How does an antibody grip a surface where acidic side chains lie among hydroxyl groups and small hydrophobic residues? Covering a charged group strips away its water, so a binder has to offer polar partners while still fitting closely against the nonpolar neighbors. Here that surface belongs to a holin, and the binder is an antibody Fv.

Target sequence: MARHEWSRLYKTAAWRRLREYQLSLQPLCEFCLRTEDVTAADIVDHIKAHKGDLELFHDPSNLQSLCKHHHDSAKR

Starting binder: VH: QVQLVQSGAEVKKPGASVKVSCKASGYTITDHTMHWVRQAPGQGLEWIGKINPKDGDTHFNQKFEDRATLTVDRSTSTVYMELSSLRSEDTAVYYCAKFPEGGLGYWGQGTTVTVSS VL: DIQMTQSPSSLSASVGDRVTITCRTSGNIQNLLAWYQQKPGKAPKLLIYNANSLADAVPSRFSGSGSGTDYTLTISSLQPEDFATYYCQHLYDVTKTFGGGTKVEIK

Predicted structure:
Amino acid sequence: MARHEWSRLYKTAAWRRLREYQLSLQPLCEFCLRTEDVTAADIVDHIKAHKGDLELFHDPSNLQSLCKHHHDSAKR
Amino acid sequence: QVQLVQSGAEVKKPGASVKVSCKASGYTITDHTMHWVRQAPGQGLEWIGKINPKDGDTHFNQKFEDRATLTVDRSTSTVYMELSSLRSEDTAVYYCAKFPEGGLGYWGQGTTVTVSS
Amino acid sequence: DIQMTQSPSSLSASVGDRVTITCRTSGNIQNLLAWYQQKPGKAPKLLIYNANSLADAVPSRFSGSGSGTDYTLTISSLQPEDFATYYCQHLYDVTKTFGGGTKVEIK
Repeated sequence: MARHEWSRLYKTAAWRRLREYQLSLQPLCEFCLRTEDVTAADIVDHIKAHKGDLELFHDPSNLQSLCKHHHDSAKR
Repeated sequence: QVQLVQSGAEVKKPGASVKVSCKASGYTITDHTMHWVRQAPGQGLEWIGKINPKDGDTHFNQKFEDRATLTVDRSTSTVYMELSSLRSEDTAVYYCAKFPEGGLGYWGQGTTVTVSS
Repeated sequence: DIQMTQSPSSLSASVGDRVTITCRTSGNIQNLLAWYQQKPGKAPKLLIYNANSLADAVPSRFSGSGSGTDYTLTISSLQPEDFATYYCQHLYDVTKTFGGGTKVEIK
């Protein structure tokens, strides 16, 4: 459903730079931090679903750092 | 003054289950993940798992995943750890503990669980 | 999962000695490491978090150092109340693994 429709966007140098930037700013899982738990972030995800909108996709303020557990359990 | 007060000592036979409680006071229980740690006699600390009391989300050390259950009663600010299919090697002191500050800064007093035939 | 090796498993020391305890990990844990002190019959006490940050009310003779995969707890001048068992713990993963412990004994 949504994910593989946009997989090309996640394979770009622009995305790799955004991901690296986000992890440099927030290296910890933001969902874990909500209950003062500490876990390293593994995945950069979009806060608001971009649905192919390139402005939302590349907006640094629309990124969050997550561990795999919270990424896999979060609904989109 | 954050306080974690655990239930009293338990003596169980192999194959039984044990349920240990951890009552929290001095903070809002749904704001903090609760961790569980055990220590067998003369042995080191062993992390069992954690529960987010707000939504009930859990994660366990793989060793315990099929035998351990964590639950919360928000109305009494109490987290429960249940361990089933007990064996003699489950004899240990069981602790609840929580952050803050990048480590487990607050600990319950411990609950001794003895499994003997 | 990240493996942890704490060494030594025990050591003997005298009051006033400088004591070092090490913790090695199988992968980079980004300084997400805590140190604990435990005395017999008591719950562990947090000493150090984030590898090198001193927890509240912990004496300044305790310090943490290291990065990546190698971390050290140092007690600069051992006091009588410091004879205890010490544990490291990584917090890098959702599974919060402890090291095997180091017992510090009176020589």

Residues are numbered sequentially along each chain, not by an antibody convention. Every structure and every effect on binding described here comes from computation rather than experiment.

In the starting model, heavy-chain T33 hydrogen-bonds to target T35, H32 lies against target E36, H35 and K50 engage target D37, F99 covers target V38, and D57 bonds to target H69. Light-chain L32 rests on target L28 and A40, Y92 pairs its backbone with target A40, and K96 bonds to target T39 and the backbone of V38. Each variant is built on the best design so far, called the template, and compared with it.

Problem: What does heavy-chain D31→E + F99→Y + G102→L do to binding?

Solution: It weakens predicted binding, and the template stays. In the template, heavy-chain F99 and, faintly, G102 touch target V38, while D31 grazes target R34 to E36. All three replacements add bulk, so crowding is plausible, but the variant has no reliable modelled pose to confirm it.

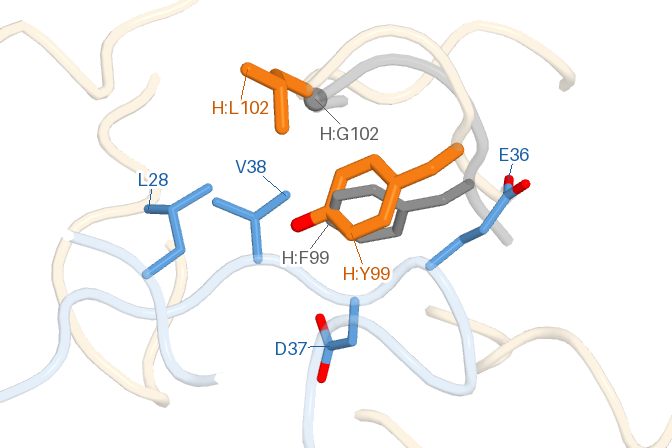
Heavy-chain F99→Y + G102→L near target E36, D37 and V38, with old side chains gray, new ones orange and target residues blue. Only one of the repeated predictions is pictured each time, with dashes for its possible hydrogen bonds; the text goes by what most predictions agree on, which may be fewer bonds.

Problem: What happens to binding when the binder carries heavy-chain N52→L + light-chain L32→I + L91→V?

Solution: Predicted binding deteriorates sharply, and the variant is dropped. Heavy-chain N52 and light-chain L91 touch the target only lightly, whereas light-chain L32 sits against target L28 and A40. Isoleucine branches closer to the backbone and may fit there poorly, though no trustworthy pose emerges.

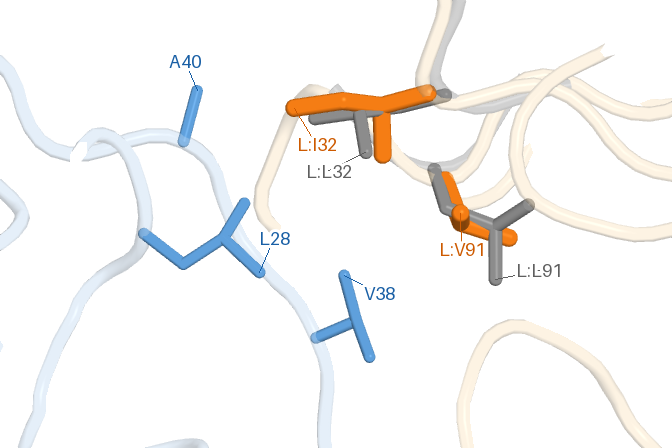
Light-chain L32→I + L91→V beside target L28, V38 and A40.

Problem: Does heavy-chain D31→Y + light-chain L32→I + Y92→F bring about stronger binding than the template's?

Solution: No, predicted binding is far weaker, and the template stands. The variant cannot be placed with confidence. Phenylalanine could in principle keep the backbone bond from light-chain Y92 to target A40. Suspicion falls on the recurring L32→I, but neither variant isolates it.

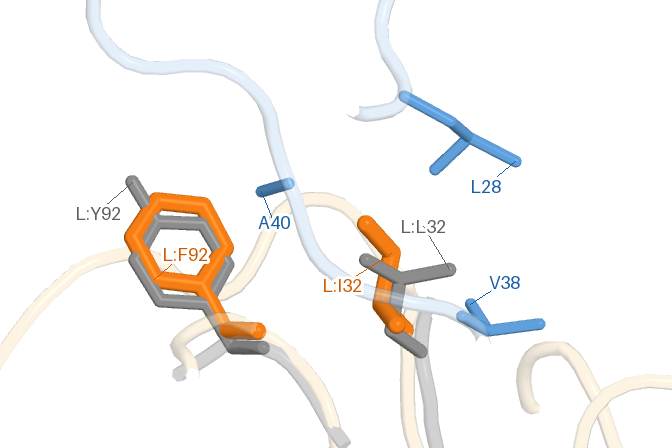
Light-chain L32→I + Y92→F near target L28, V38 and A40.

Problem: What does heavy-chain T33→K do to binding?

Solution: It greatly weakens predicted binding and is discarded. In CDR-H1, T33 bonds to target T35, including backbone to backbone, and nestles against target D37. Lysine might seem a good partner for that aspartate, yet no dependable pose results. The inference is that this spot needs a compact residue more than a positive charge.

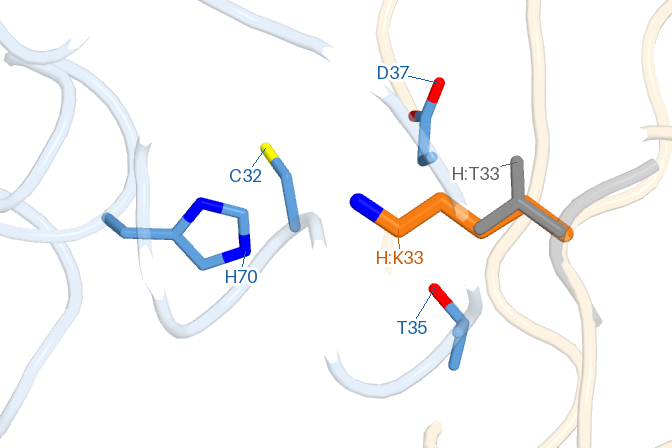
Heavy-chain T33→K laid onto the template's pose, among target C32, T35, D37 and H70.

Problem: What happens to binding with heavy-chain N52→D + light-chain L91→F + V94→H?

Solution: Binding is predicted to improve, and this variant becomes the template. All three original residues only skim the target. Now light-chain F91 presses on target V38 and H94 on target T39 and C67, suggesting that the rings fill spare room. Heavy-chain D52 forms a salt bridge with target K75, as do heavy-chain D55 and D57. Packing and charge pairing may both help.

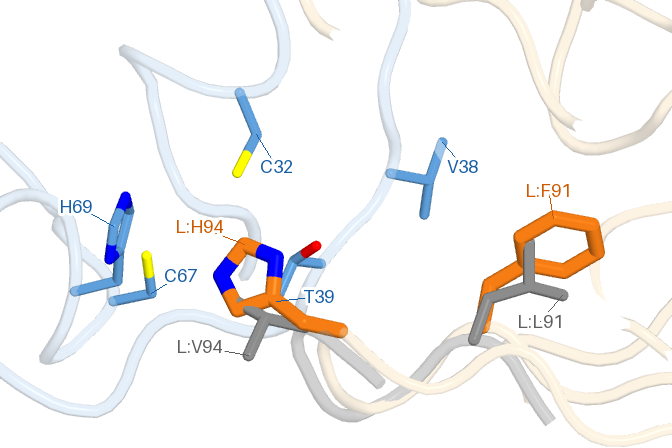
Light-chain V94→H + L91→F with target V38, T39, C67 and H69.

Problem: Does light-chain L32→F + Y92→W + D93→N strengthen binding?

Solution: No, predicted binding falls steeply, so nothing is kept. In the template, light-chain L32 meets target L28, V38 and A40, Y92 also lies on A40, and D93 brushes target T39. Two enlarged side chains may overfill this patch, but the pose is too uncertain to tell.

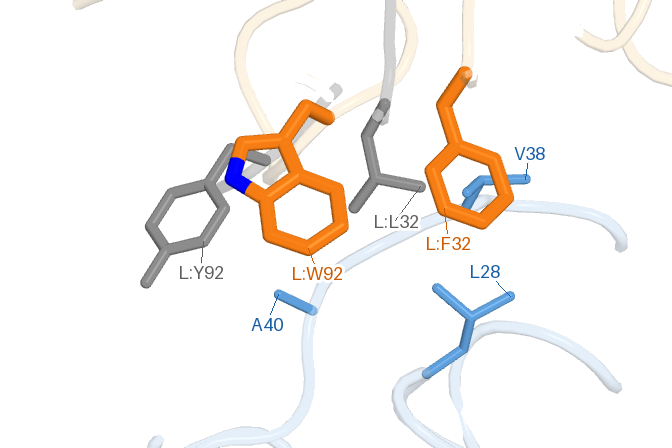
Light-chain L32→F + Y92→W next to target L28, V38 and A40.

Problem: What does heavy-chain H35→S + D57→E + light-chain D93→N do to binding?

Solution: It weakens predicted binding markedly, and the template is retained. Heavy-chain S35 gives up histidine's faint contact with target D37, while light-chain N93 still just reaches target T39. Heavy-chain E57 keeps the bond to target H69, but positions 52, 55 and 57 all lose their salt bridges to target K75, and F99 leaves target V38. A new bridge from light-chain K96 to target D37 apparently cannot compensate.

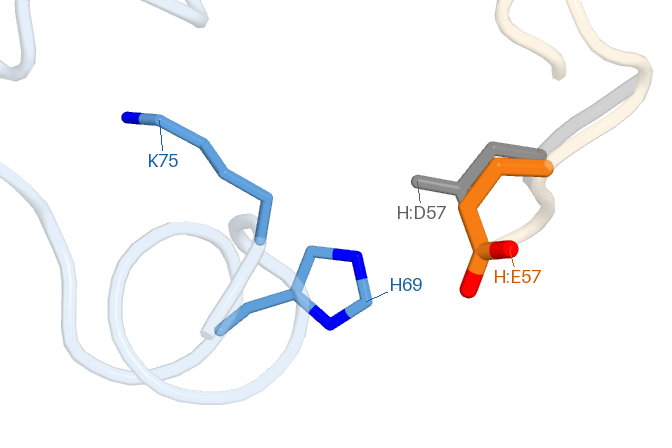
Heavy-chain D57→E with target H69 and K75.

Problem: What happens to binding when the binder carries heavy-chain F99→A?

Solution: Predicted binding improves, and A99 enters the template. The CDR-H3 phenylalanine lies against target E36 and V38, whereas alanine only just reaches E36. Heavy-chain H32 loses a hydrogen bond to target E36, but light-chain K96 gains a salt bridge to target D37. Removing the ring may let this acidic loop settle more comfortably. A side chain can make contacts and still be a poor fit.

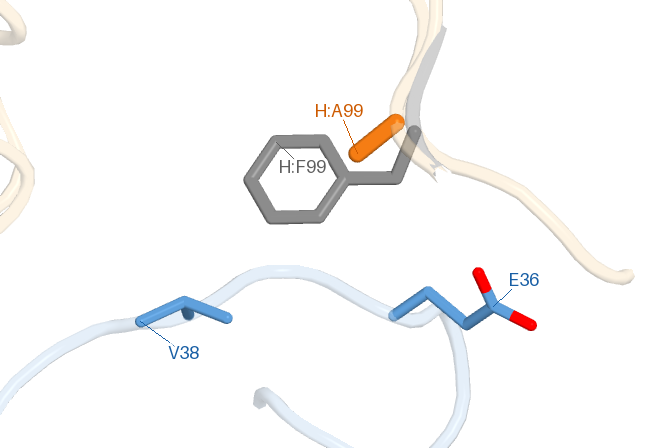
Heavy-chain F99→A beside target E36 and V38.

Problem: Does heavy-chain H32→F + P100→Q + E101→D give stronger binding than the template's?

Solution: Yes, stronger binding is predicted, and all three are carried forward. Heavy-chain F32 leans on target E36 as histidine does, and Q100 stays marginal. The backbone of D101 now bonds to target E36, although this brings like charges close, and heavy-chain T33 adds a bond to the backbone of target T35. The added hydrogen bonding may explain the gain, but no single replacement can claim it.

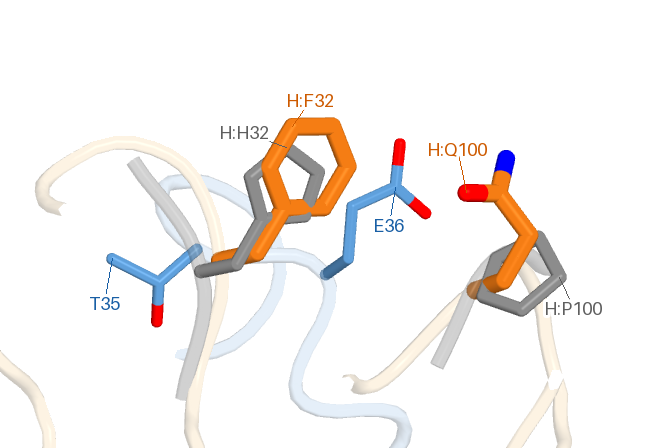
Heavy-chain H32→F + P100→Q near target T35 and E36.

Problem: What does light-chain D93→T do to binding?

Solution: Nothing notable; predicted binding holds steady, and D93 stays. Both side chains only graze target T39, so the charge here seems to matter little.

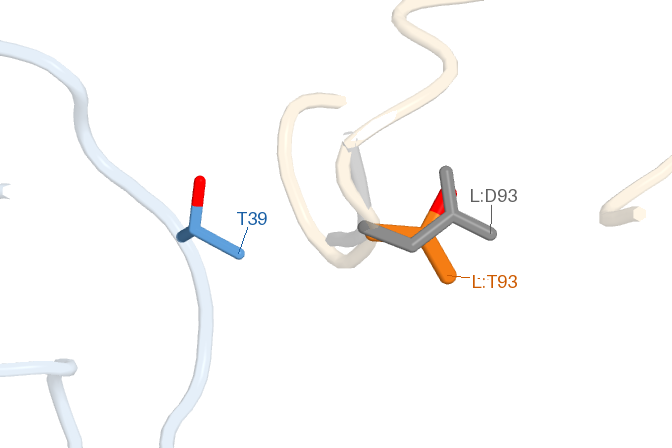
Light-chain D93→T beside target T39.

Problem: What happens to binding with heavy-chain D52→F + light-chain Y92→S + H94→V?

Solution: Predicted binding deteriorates severely, and the template is unchanged. Heavy-chain D52 by now merely brushes target T35, but the light-chain replacements remove rings that rest on target A40, T39 and C67. Lost packing is a reasonable guess, with no credible pose to check it against.

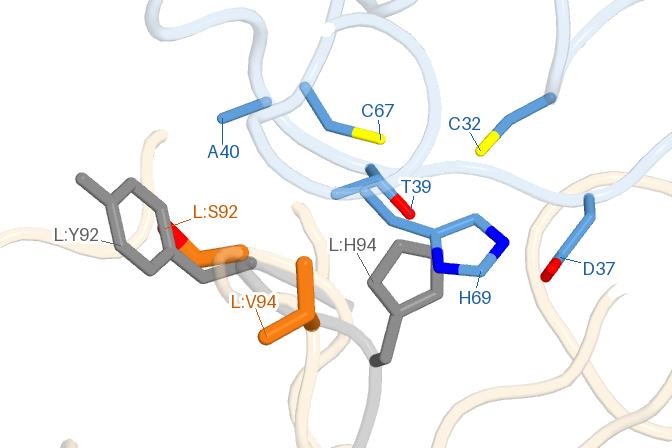
Light-chain H94→V + Y92→S near target T39, A40 and C67.

Problem: Does heavy-chain F32→Y + T33→S + light-chain L32→A bring about stronger binding?

Solution: No, predicted binding is much weaker, and the variant is set aside. Its pose is unresolved. Serine keeps the hydroxyl of heavy-chain T33 but lacks the methyl that may hold it toward target T35. Light-chain A32 lacks leucine's reach toward target L28, V38 and A40. Either could matter, as could the added hydroxyl of heavy-chain Y32.

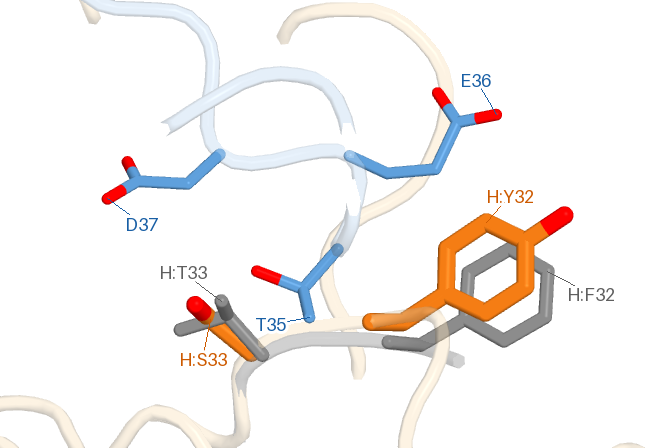
Heavy-chain T33→S + F32→Y laid onto the template's pose, with target T35, E36 and D37.

Problem: What does heavy-chain F32→H + K54→E + light-chain F91→L do to binding?

Solution: It weakens predicted binding and is not adopted. Heavy-chain H32 still meets target E36, E54 remains peripheral near target R34, and light-chain L91 still covers target V38. Heavy-chain T33 gains packing on target D37, and D57 on target H69. However, T33 loses a bond to the backbone of target T35, and A99 draws away from target E36, so a looser heavy-chain fit may be responsible.

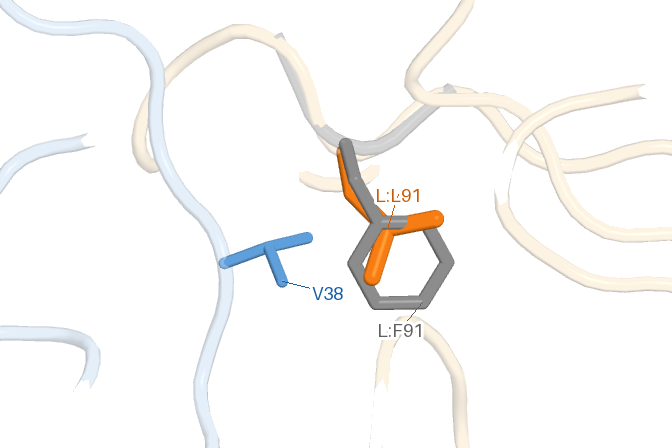
Light-chain F91→L against target V38.

Problem: What happens to binding when the binder carries heavy-chain F32→S + D52→L + D101→R?

Solution: Binding is predicted to stay level, so the template remains. Heavy-chain S32 hydrogen-bonds to target E36, and L52 only skims target T35 and D37. R101 removes the like-charge pairing with target E36 but also the backbone bond. Heavy-chain K98 gains a salt bridge to E36 and K54 settles on target T35, while T33 loses a bond to T35. Gains and losses appear to cancel.

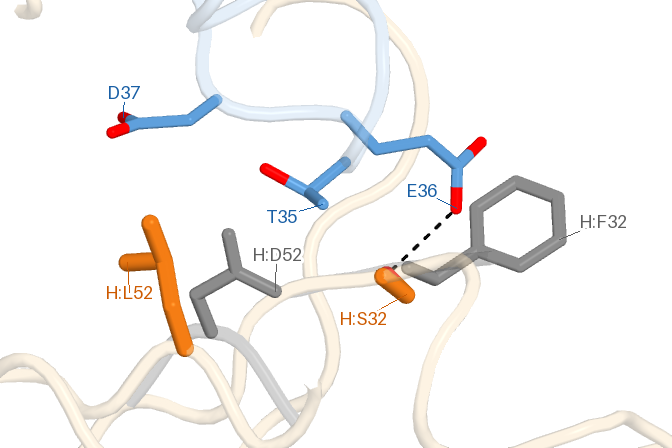
Heavy-chain F32→S + D52→L near target T35, E36 and D37.

Problem: Does light-chain Q30→L bring about stronger binding than the template's?

Solution: No; predicted binding roughly matches it, and Q30 is kept. Glutamine grazes target P27 and A40, and leucine only A40, while heavy-chain D57 gains some packing on target H69. Position 30 seems too peripheral for a hydrophobic side chain to pay off.

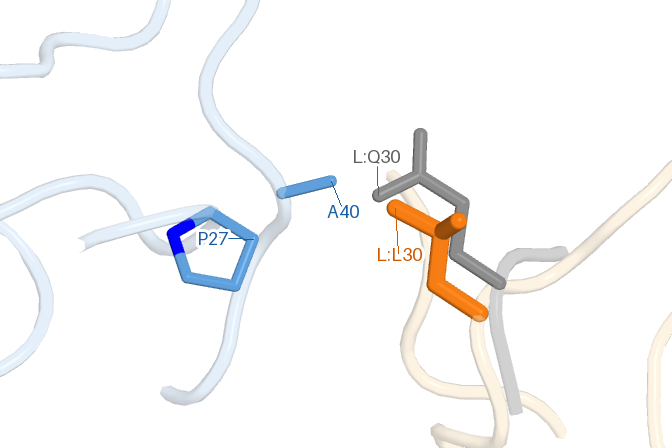
Light-chain Q30→L near target P27 and A40.

The best design overall carries heavy-chain H32→F + N52→D + F99→A + P100→Q + E101→D and light-chain L91→F + V94→H. Its predicted binding is far stronger than that of the starting binder, and its modelled interface is moderately confident.

Final binder: VH: QVQLVQSGAEVKKPGASVKVSCKASGYTITDFTMHWVRQAPGQGLEWIGKIDPKDGDTHFNQKFEDRATLTVDRSTSTVYMELSSLRSEDTAVYYCAKAQDGGLGYWGQGTTVTVSS VL: DIQMTQSPSSLSASVGDRVTITCRTSGNIQNLLAWYQQKPGKAPKLLIYNANSLADAVPSRFSGSGSGTDYTLTISSLQPEDFATYYCQHFYDHTKTFGGGTKVEIK

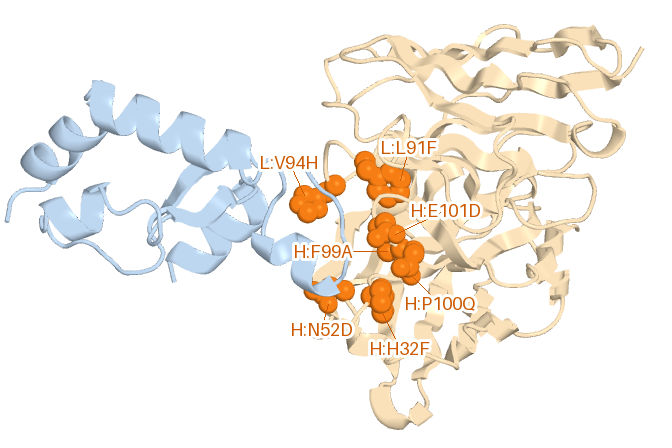
The whole final complex, with the target pale blue, the binder pale orange and side chains that differ from the start shown as orange spheres.

The predictions favor a binder that follows the target from T35 to A40 with backbone hydrogen bonds and closely fitted side chains. Compact heavy-chain T33 bonds to target T35, and lysines at heavy-chain 50 and light-chain 96 answer the charge of target D37. Target E36 accepts either the final arrangement of heavy-chain F32 and D101 or a more polar one. Heavy-chain D57 and H59 hold target H69, whereas the salt bridges to target K75 do not persist in the final model.

On the light chain, the models favor leucine at 32 against target L28, V38 and A40, with rings at 91, 92 and 94 against V38, A40 and the T39–C67 patch. Every variant altering light-chain L32 or Y92 fares far worse, though always alongside other replacements. Light-chain 30 and 93 tolerate the single changes tried, without benefit. The clearest things to avoid are a long, charged side chain at heavy-chain 33 and a bulky ring at heavy-chain 99, where alanine is predicted to serve better.